Swapping side chains in an antibody against a DUF4398 domain-containing protein

Target sequence: MSIRWMMAAGLAALTLSGCASNDPAPLEQMRLTEQALEQAKAVGATDDVAELKLAQDKYAAAQIAMTAESYKKARLLAEQAELDARLAESKVLTQKSKDQLGELDKSLKRLRKQLGETD

Starting antibody Fv: VH: QVHLVQSGAEVKKPGASVKVSCKASGYTFGLYGIHWVRQAPGQRLEWMGWIFYLGGVARYSQKFQDRVTITRDTSASTAYMELSSLRSEDTAVYYCALHILGPPGQRRIIWGQGTMVTVSS VL: DIVMTQSPDSLAVSLGERATINCKSSQNLINEENGKNALAWYQQKPGQPPKLLFYWASNRASGVPDRFSGSGSGTDFTLTISSLQAEDVAVYYCHQYGVESETFGGGTKVEIK

Computed backbone of the complex, before any changes:
Amino acid sequence: MSIRWMMAAGLAALTLSGCASNDPAPLEQMRLTEQALEQAKAVGATDDVAELKLAQDKYAAAQIAMTAESYKKARLLAEQAELDARLAESKVLTQKSKDQLGELDKSLKRLRKQLGETD
Amino acid sequence: QVHLVQSGAEVKKPGASVKVSCKASGYTFGLYGIHWVRQAPGQRLEWMGWIFYLGGVARYSQKFQDRVTITRDTSASTAYMELSSLRSEDTAVYYCALHILGPPGQRRIIWGQGTMVTVSS
Amino acid sequence: DIVMTQSPDSLAVSLGERATINCKSSQNLINEENGKNALAWYQQKPGQPPKLLFYWASNRASGVPDRFSGSGSGTDFTLTISSLQAEDVAVYYCHQYGVESETFGGGTKVEIK
């Protein structure tokens, strides 16, 4: 079952936050998001993982907002990108665990045949 | 304080590529954007693209995206712009500009000295 | 792209007189987050890179003399030199940074009459 993403809610929150503000540049959040993207890639996430693609797109949008000095928008996009990157990482790790369990199951079936046991 | 030094002038033939460097010196730690802007003789300034220094993917104007590549080397505090398939209309001065990100409401832009690229048949 | 239209293309002004440069954008430049206009003014002399004069339409950059002022809002912007000096002979550009791709005006050449 796929979890429906809250991308639209994030965009709606940005529009509702149209009040004038002087938020500081979200420097720490940009670093956290970059780290999350690197961690997802390090466990093997590629552009084929939808959440990694979404995270990369949102991080790019946050970078654009940084140059426009729209710092609230940049922070919100970077926060969303971090969450998507961490979900991408979790999805890859879950698939790796499933693959490892599958290989163990094959090994156990092979051992049972050697010992004369049924499947 | 911070200043940008660009690589020297280049003369190229049509169809070649050029790679211009832009080295930041002085105080630099990594929260800024590096923009590339060119100016053909007698023409307006023309934005080509930018890269966020700390990380991320370079972004390009639609006009140039098929021919321009913007990269950076954080260990050398240097950004690069490479323009391929040069034409005579690419003859221009190429500038890098550093947008220092900081407190809200204060905008700081530092320009390199420019690099003349001449494309002659 | 946001089209930036400057007028006039060139301007001859006597020393000590007022020079007025207009810039019109094809779209509103107000940043919805801070309420300011994402417009800059640059001065460029021959053989030199552009020099930032104003950002957010009216915020003076460091080292810019008091005779310069920036004003306007939305789509209409003005750079004014209240008393032209010899060193003010240059080409002046407006620049929008409200959206990607960023764009520049065509320039206004200011000369001494």

The starting antibody was modelled against the target's N22–P24 loop, helical residues around M30 and Q63–A68, and the turn through E69 and S70. Numbering runs sequentially along each chain. All structures and outcomes here were computed, not measured in an assay. Each candidate was built on, and compared with, the best design so far, called the incumbent.

The first candidate combined heavy-chain L54G, V57L and P103Q with light-chain E33D. L54 lay against target R31, V57 grazed target Q63, P103 had no steady partner, and E33 hydrogen-bonded to the target's Y71–K73 backbone. The swaps were expected to improve binding and were carried forward. D33 kept those bonds with a shorter side chain, and L57 packed against target Q63. Either may have helped.

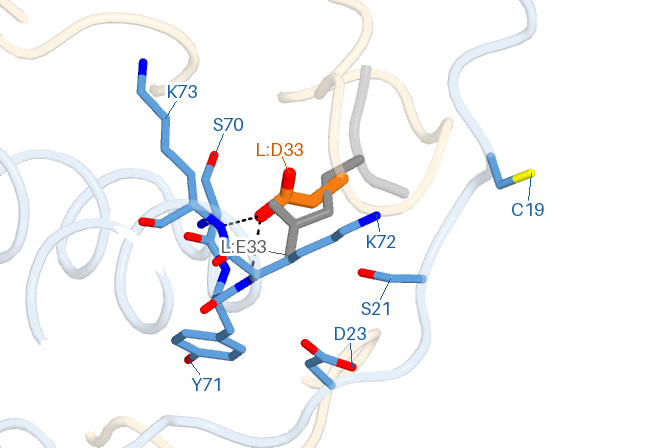
Light-chain E33D is shown near target S70–K73, with the old side chain gray, the new one orange and the target blue. The close-ups each come from a single predicted structure, whose polar contacts are dashed; the text follows the consensus of the predictions, so the two can differ.

Heavy-chain L101A, G102I and Q103T came next. L101 and Q103 brushed target Y71, and G102 shared a backbone hydrogen bond with target A25. This variant was a weaker predicted binder. I102 and T103 made no steady contact, perhaps because the loop relied on glycine's flexibility.

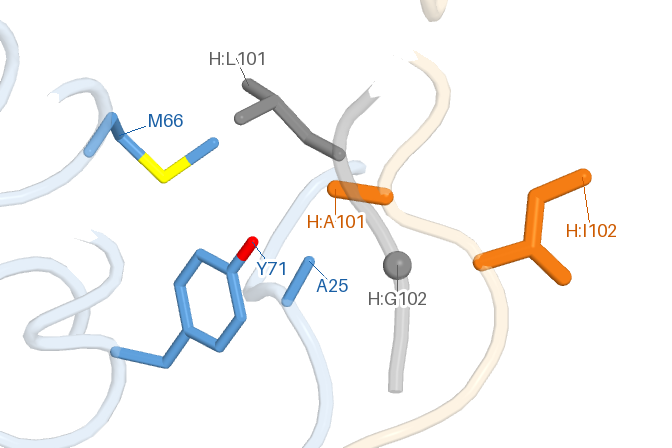
Heavy-chain L101A and G102I are shown with target A25, M66 and Y71.

Heavy-chain L57I, P104I and R107M replaced residues that respectively packed against target Q63, rested on target N22–P24 and formed a salt bridge with target E69. Placed in the incumbent, they shifted predicted binding very unfavorably. The antibody could not be positioned reliably, so blaming the missing charge pair was only an inference.

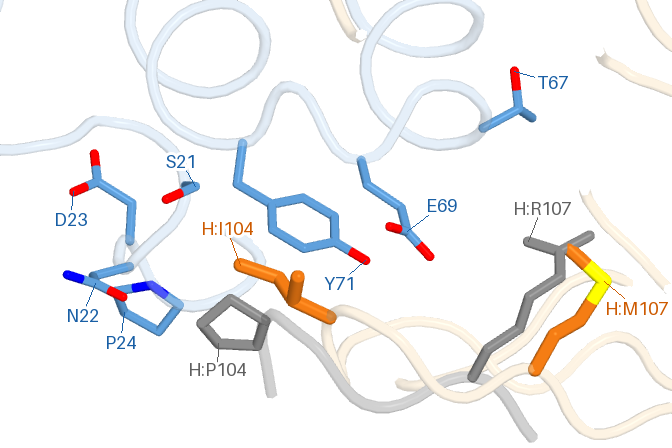
Heavy-chain P104I and R107M are shown with target N22–P24 and E69.

Heavy-chain H35T and G102Y accompanied light-chain D33W. H35 had grazed target T67, while G102 and D33 bonded to target backbone. The set was expected to weaken binding greatly. The antibody sat differently, with W33 against target I64, A65 and A68. Tryptophan probably could not replace a small carboxylate accepting hydrogen bonds at the start of a helix.

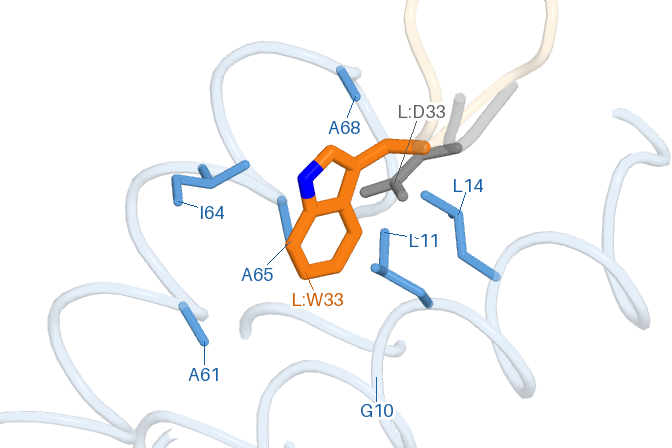
Light-chain D33W is shown near target I64, A65 and A68, with the old binder laid onto the new pose.

Heavy-chain G33T and F52V altered a glycine without steady contacts and a ring lying on target M66. This candidate was a far stronger predicted binder and became the incumbent. T33 packed against target T67, V52 skimmed target Q63 and T67, and heavy-chain Y32 met target M66. Adding bulk at one position while trimming the other may have seated the helix better.

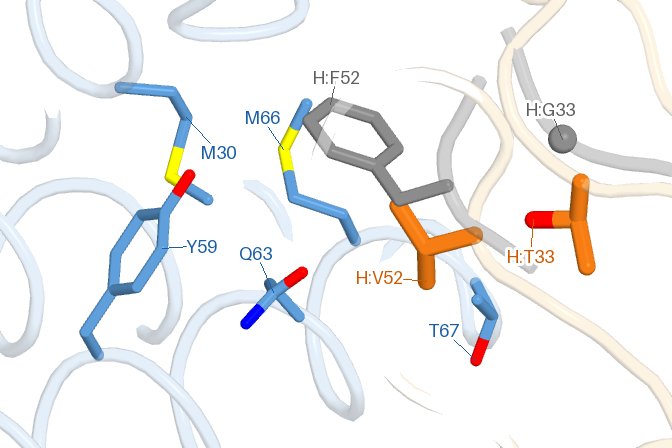
Heavy-chain F52V and G33T are shown with target Q63, M66 and T67.

Heavy-chain H99Q and Q106E joined light-chain N31S and N34Q. H99 and N34 hydrogen-bonded to target E69, which Q106 grazed, and N31 bonded to target A68 and S70. The swaps left predicted binding about where it was, and the incumbent stayed. In a shifted pose, Q99 bonded to target E69 and the T67 backbone, possibly offsetting the lost light-chain bonds.

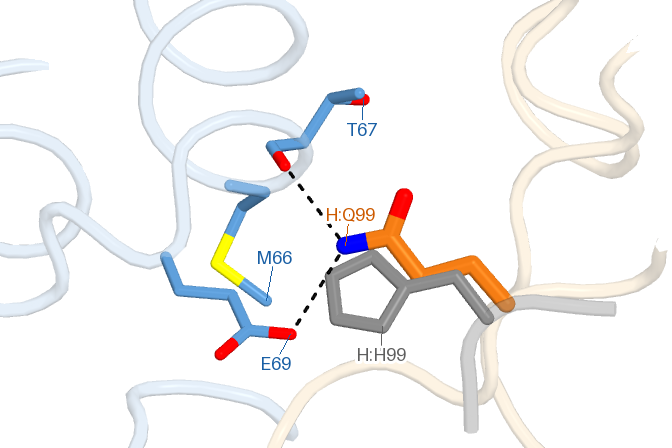
Heavy-chain H99Q is shown with target M66, T67 and E69.

Heavy-chain W50R, V52A and L101H came with light-chain G35L. W50 covered target I64 and T67, L101 lay on target A25 and Y71, and the others made glancing contacts. Binding was expected to weaken. H101 gained hydrogen bonds and L35 reached target C19 and A20, but R50 hardly met the helix. Losing tryptophan's broad face may have outweighed the gains.

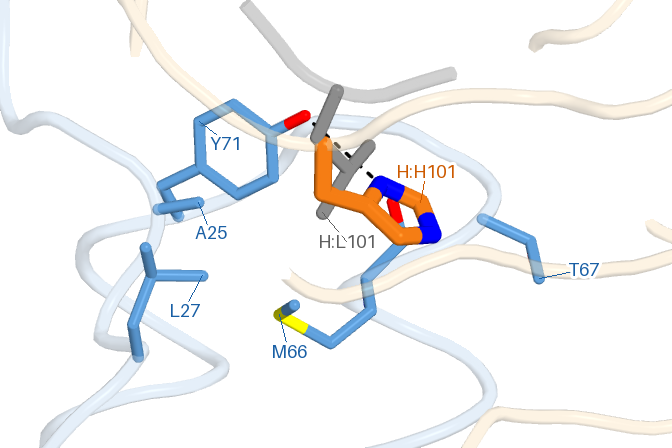
Heavy-chain L101H is shown with target A25, M66 and Y71.

Heavy-chain H99F and light-chain N34T both changed hydrogen-bond partners of target E69. The variant was a weaker binder in the prediction. F99 had no stable contact and T34 only brushed the turn, suggesting that this acidic spot needed donors able to reach it.

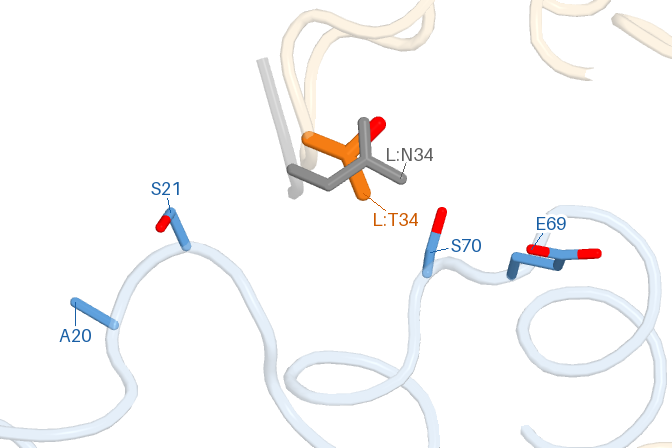
Light-chain N34T is shown with target S21, E69 and S70.

Heavy-chain L57H and R107K exchanged the leucine on target A60 and Q63 and the arginine paired with target E69. They shifted predicted binding sharply for the worse. The pose moved, H57 retained target A60, and both K107 and heavy-chain H99 lost target E69. Positive charge alone apparently could not hold the salt bridge.

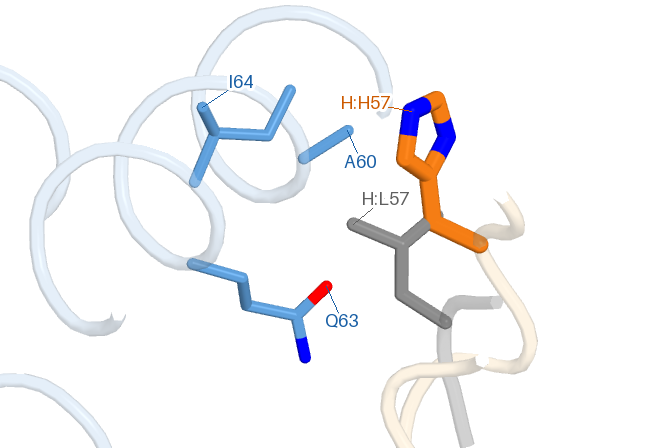
Heavy-chain L57H is shown with target A60, Q63 and I64.

Heavy-chain H99S, L101T and P104L were combined with light-chain E100S. The old residues' target partners included E69, Y71, N22–P24 and I64, respectively. Binding was expected to weaken greatly. T101 hydrogen-bonded to target Y71, but the other positions loosened and light-chain D33 lost bonds as the pose shifted. Reshaping the heavy-chain loop probably disturbed both chains' fit.

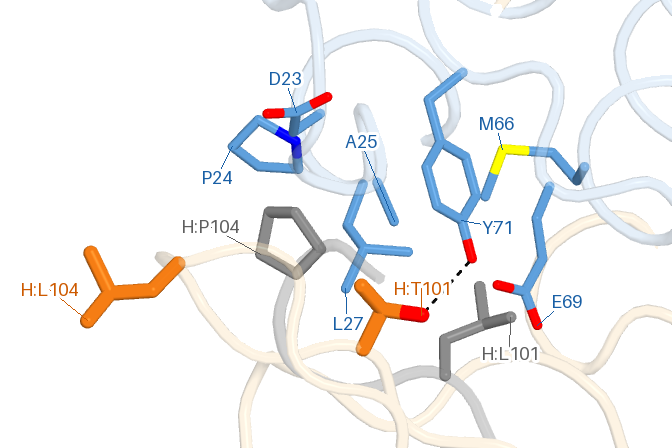
Heavy-chain L101T and P104L are shown with target D23–A25 and Y71.

Heavy-chain H99Q and light-chain N31S returned with light-chain V99P. H99 and N31 bonded around the target's E69 turn, while V99 had no steady partner. The candidate was predicted to be about as effective as the incumbent, which stayed. Q99 again bonded to target T67 and E69, and P99 packed against target I64 and A68, perhaps balancing the bonds lost with N31.

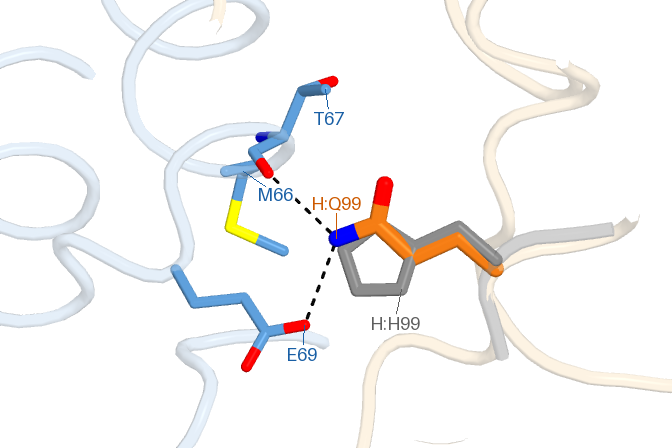
Heavy-chain H99Q is shown beside target M66, T67 and E69.

Heavy-chain H99T, L101I, P104T and R107Y changed a loop that touched target N22–A25, T67, E69 and Y71. Together they moved predicted binding steeply downward. No trustworthy complex emerged to explain this, although replacing both H99 and R107 beside target E69 was a plausible cause.

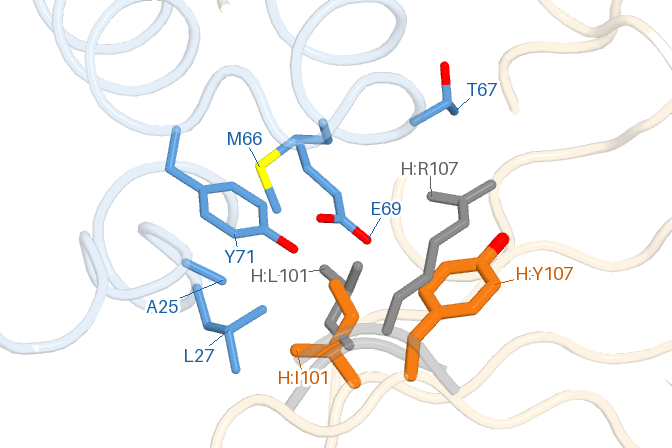
Heavy-chain L101I and R107Y are shown with target A25, E69 and Y71.

Heavy-chain Y53M and H99Q were tried with light-chain V99P. Of the old residues, only H99 steadily touched the target, at T67 and E69. The swaps were expected to improve binding and were kept. Q99 bonded to target E69 and the T67 backbone, P99 lay on target A68, and heavy-chain L31 met target M30 and M66. Unlike the similar earlier candidate, this one had M53 and retained light-chain N31. Either could have mattered, though M53 made no steady contact.

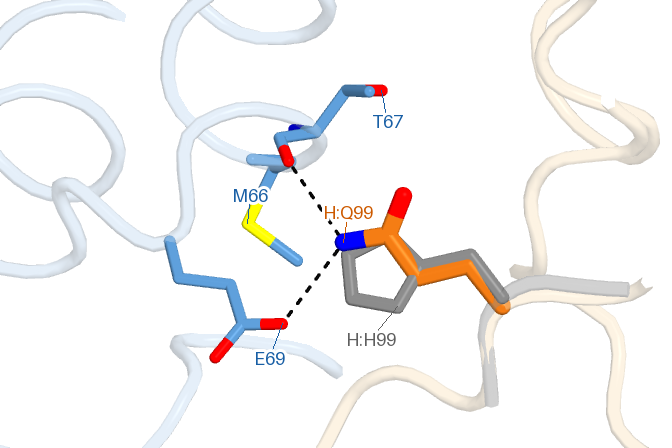
Heavy-chain H99Q is shown near target M66, T67 and E69.

Heavy-chain L31F, G54D and Q106E followed. L31 rested on target M30 and M66, G54 grazed target E34, and Q106 grazed target E69. The variant was a roughly equal predicted binder and was not adopted. F31 also reached target L27, while light-chain D33 came near the like-charged target D23, possibly cancelling any benefit.

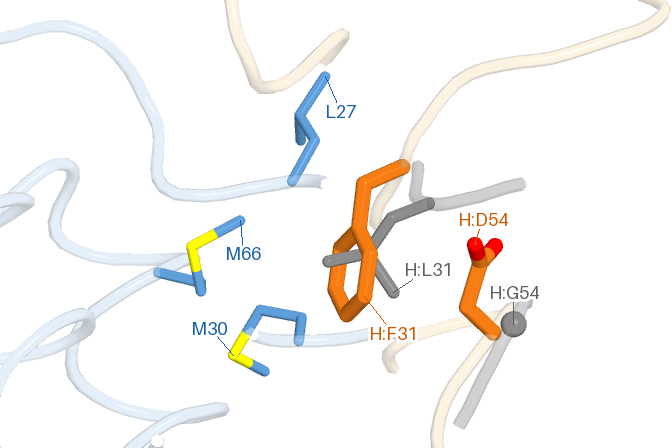
Heavy-chain L31F and G54D are shown with target L27, M30 and M66.

Heavy-chain L31I and R107D came with light-chain D33G, replacing partners of target M30 and M66, E69, and S70–K73, respectively. They shifted predicted binding unfavorably. I31 kept target M30, but D107 faced target E69 with a like charge and G33 lost the bonds to target backbone. Either polar change could have explained the decline.

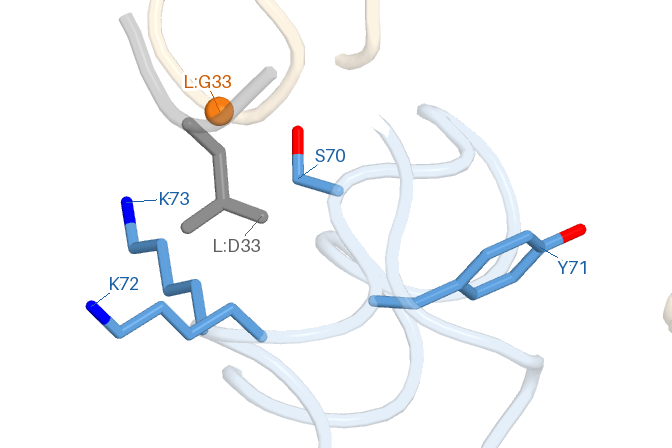
Light-chain D33G is shown with target S70–K73.

Heavy-chain L31I was then paired with light-chain P99A, changing residues on target M30 and M66 and on target A68. Binding was expected to remain about the same, and the incumbent stood. I31 touched both methionines while A99 lost contact, suggesting that the proline's packing was dispensable.

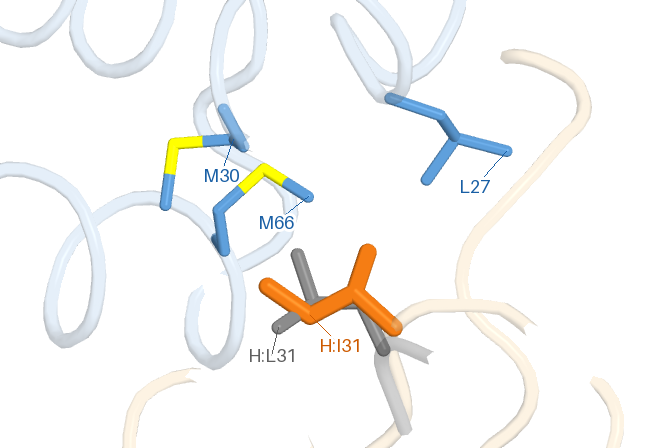
Heavy-chain L31I is shown with target L27, M30 and M66.

Heavy-chain L57F and P104S replaced residues lying on target A60, Q63 and I64 and on target N22 and P24. This variant was about equally effective in the prediction and was not kept. F57 preserved leucine's contacts, and S104 hydrogen-bonded to the target's N22 and D23 backbone, perhaps compensating for lost packing.

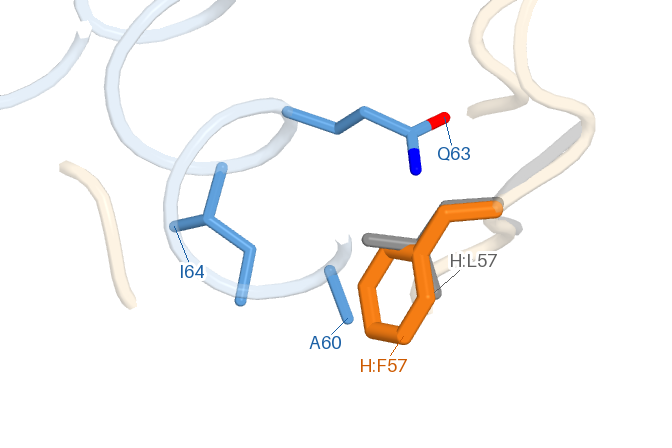
Heavy-chain L57F is shown with target A60, Q63 and I64.

The best design carried heavy-chain G33T, F52V, Y53M, L54G, V57L, H99Q and P103Q with light-chain E33D and V99P. It was predicted to bind far better than the start, through a confidently modelled interface.

Final sequence: VH: QVHLVQSGAEVKKPGASVKVSCKASGYTFGLYTIHWVRQAPGQRLEWMGWIVMGGGLARYSQKFQDRVTITRDTSASTAYMELSSLRSEDTAVYYCALQILGQPGQRRIIWGQGTMVTVSS VL: DIVMTQSPDSLAVSLGERATINCKSSQNLINEDNGKNALAWYQQKPGQPPKLLFYWASNRASGVPDRFSGSGSGTDFTLTISSLQAEDVAVYYCHQYGPESETFGGGTKVEIK

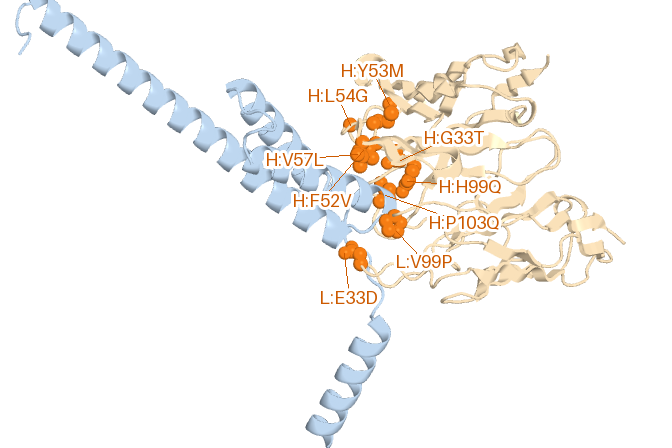
The final complex is shown with the target pale blue, the binder pale orange and side chains that differ from the start as orange spheres.

Because swaps came in groups, the lessons for single positions remained inferences. Around the target's turn, the predictions favored precise polar contacts: heavy-chain R107 and a glutamine or histidine at heavy-chain 99 for target E69, and a carboxylate at light-chain 33 for the target's Y71–K73 backbone. Along the target's A60–T67 helix, they favored heavy-chain T33 with the compact V52, the broad ring of W50, and leucine or phenylalanine at 57. Heavy-chain 31 accepted leucine, isoleucine or phenylalanine against target M30 and M66, and heavy-chain 104 accepted proline or serine against the target's N22 loop. The predictions argued against replacing heavy-chain R107, even with lysine, disturbing heavy-chain L101 or G102, placing a short or nonpolar side chain at heavy-chain 99, or removing the acid at light-chain 33.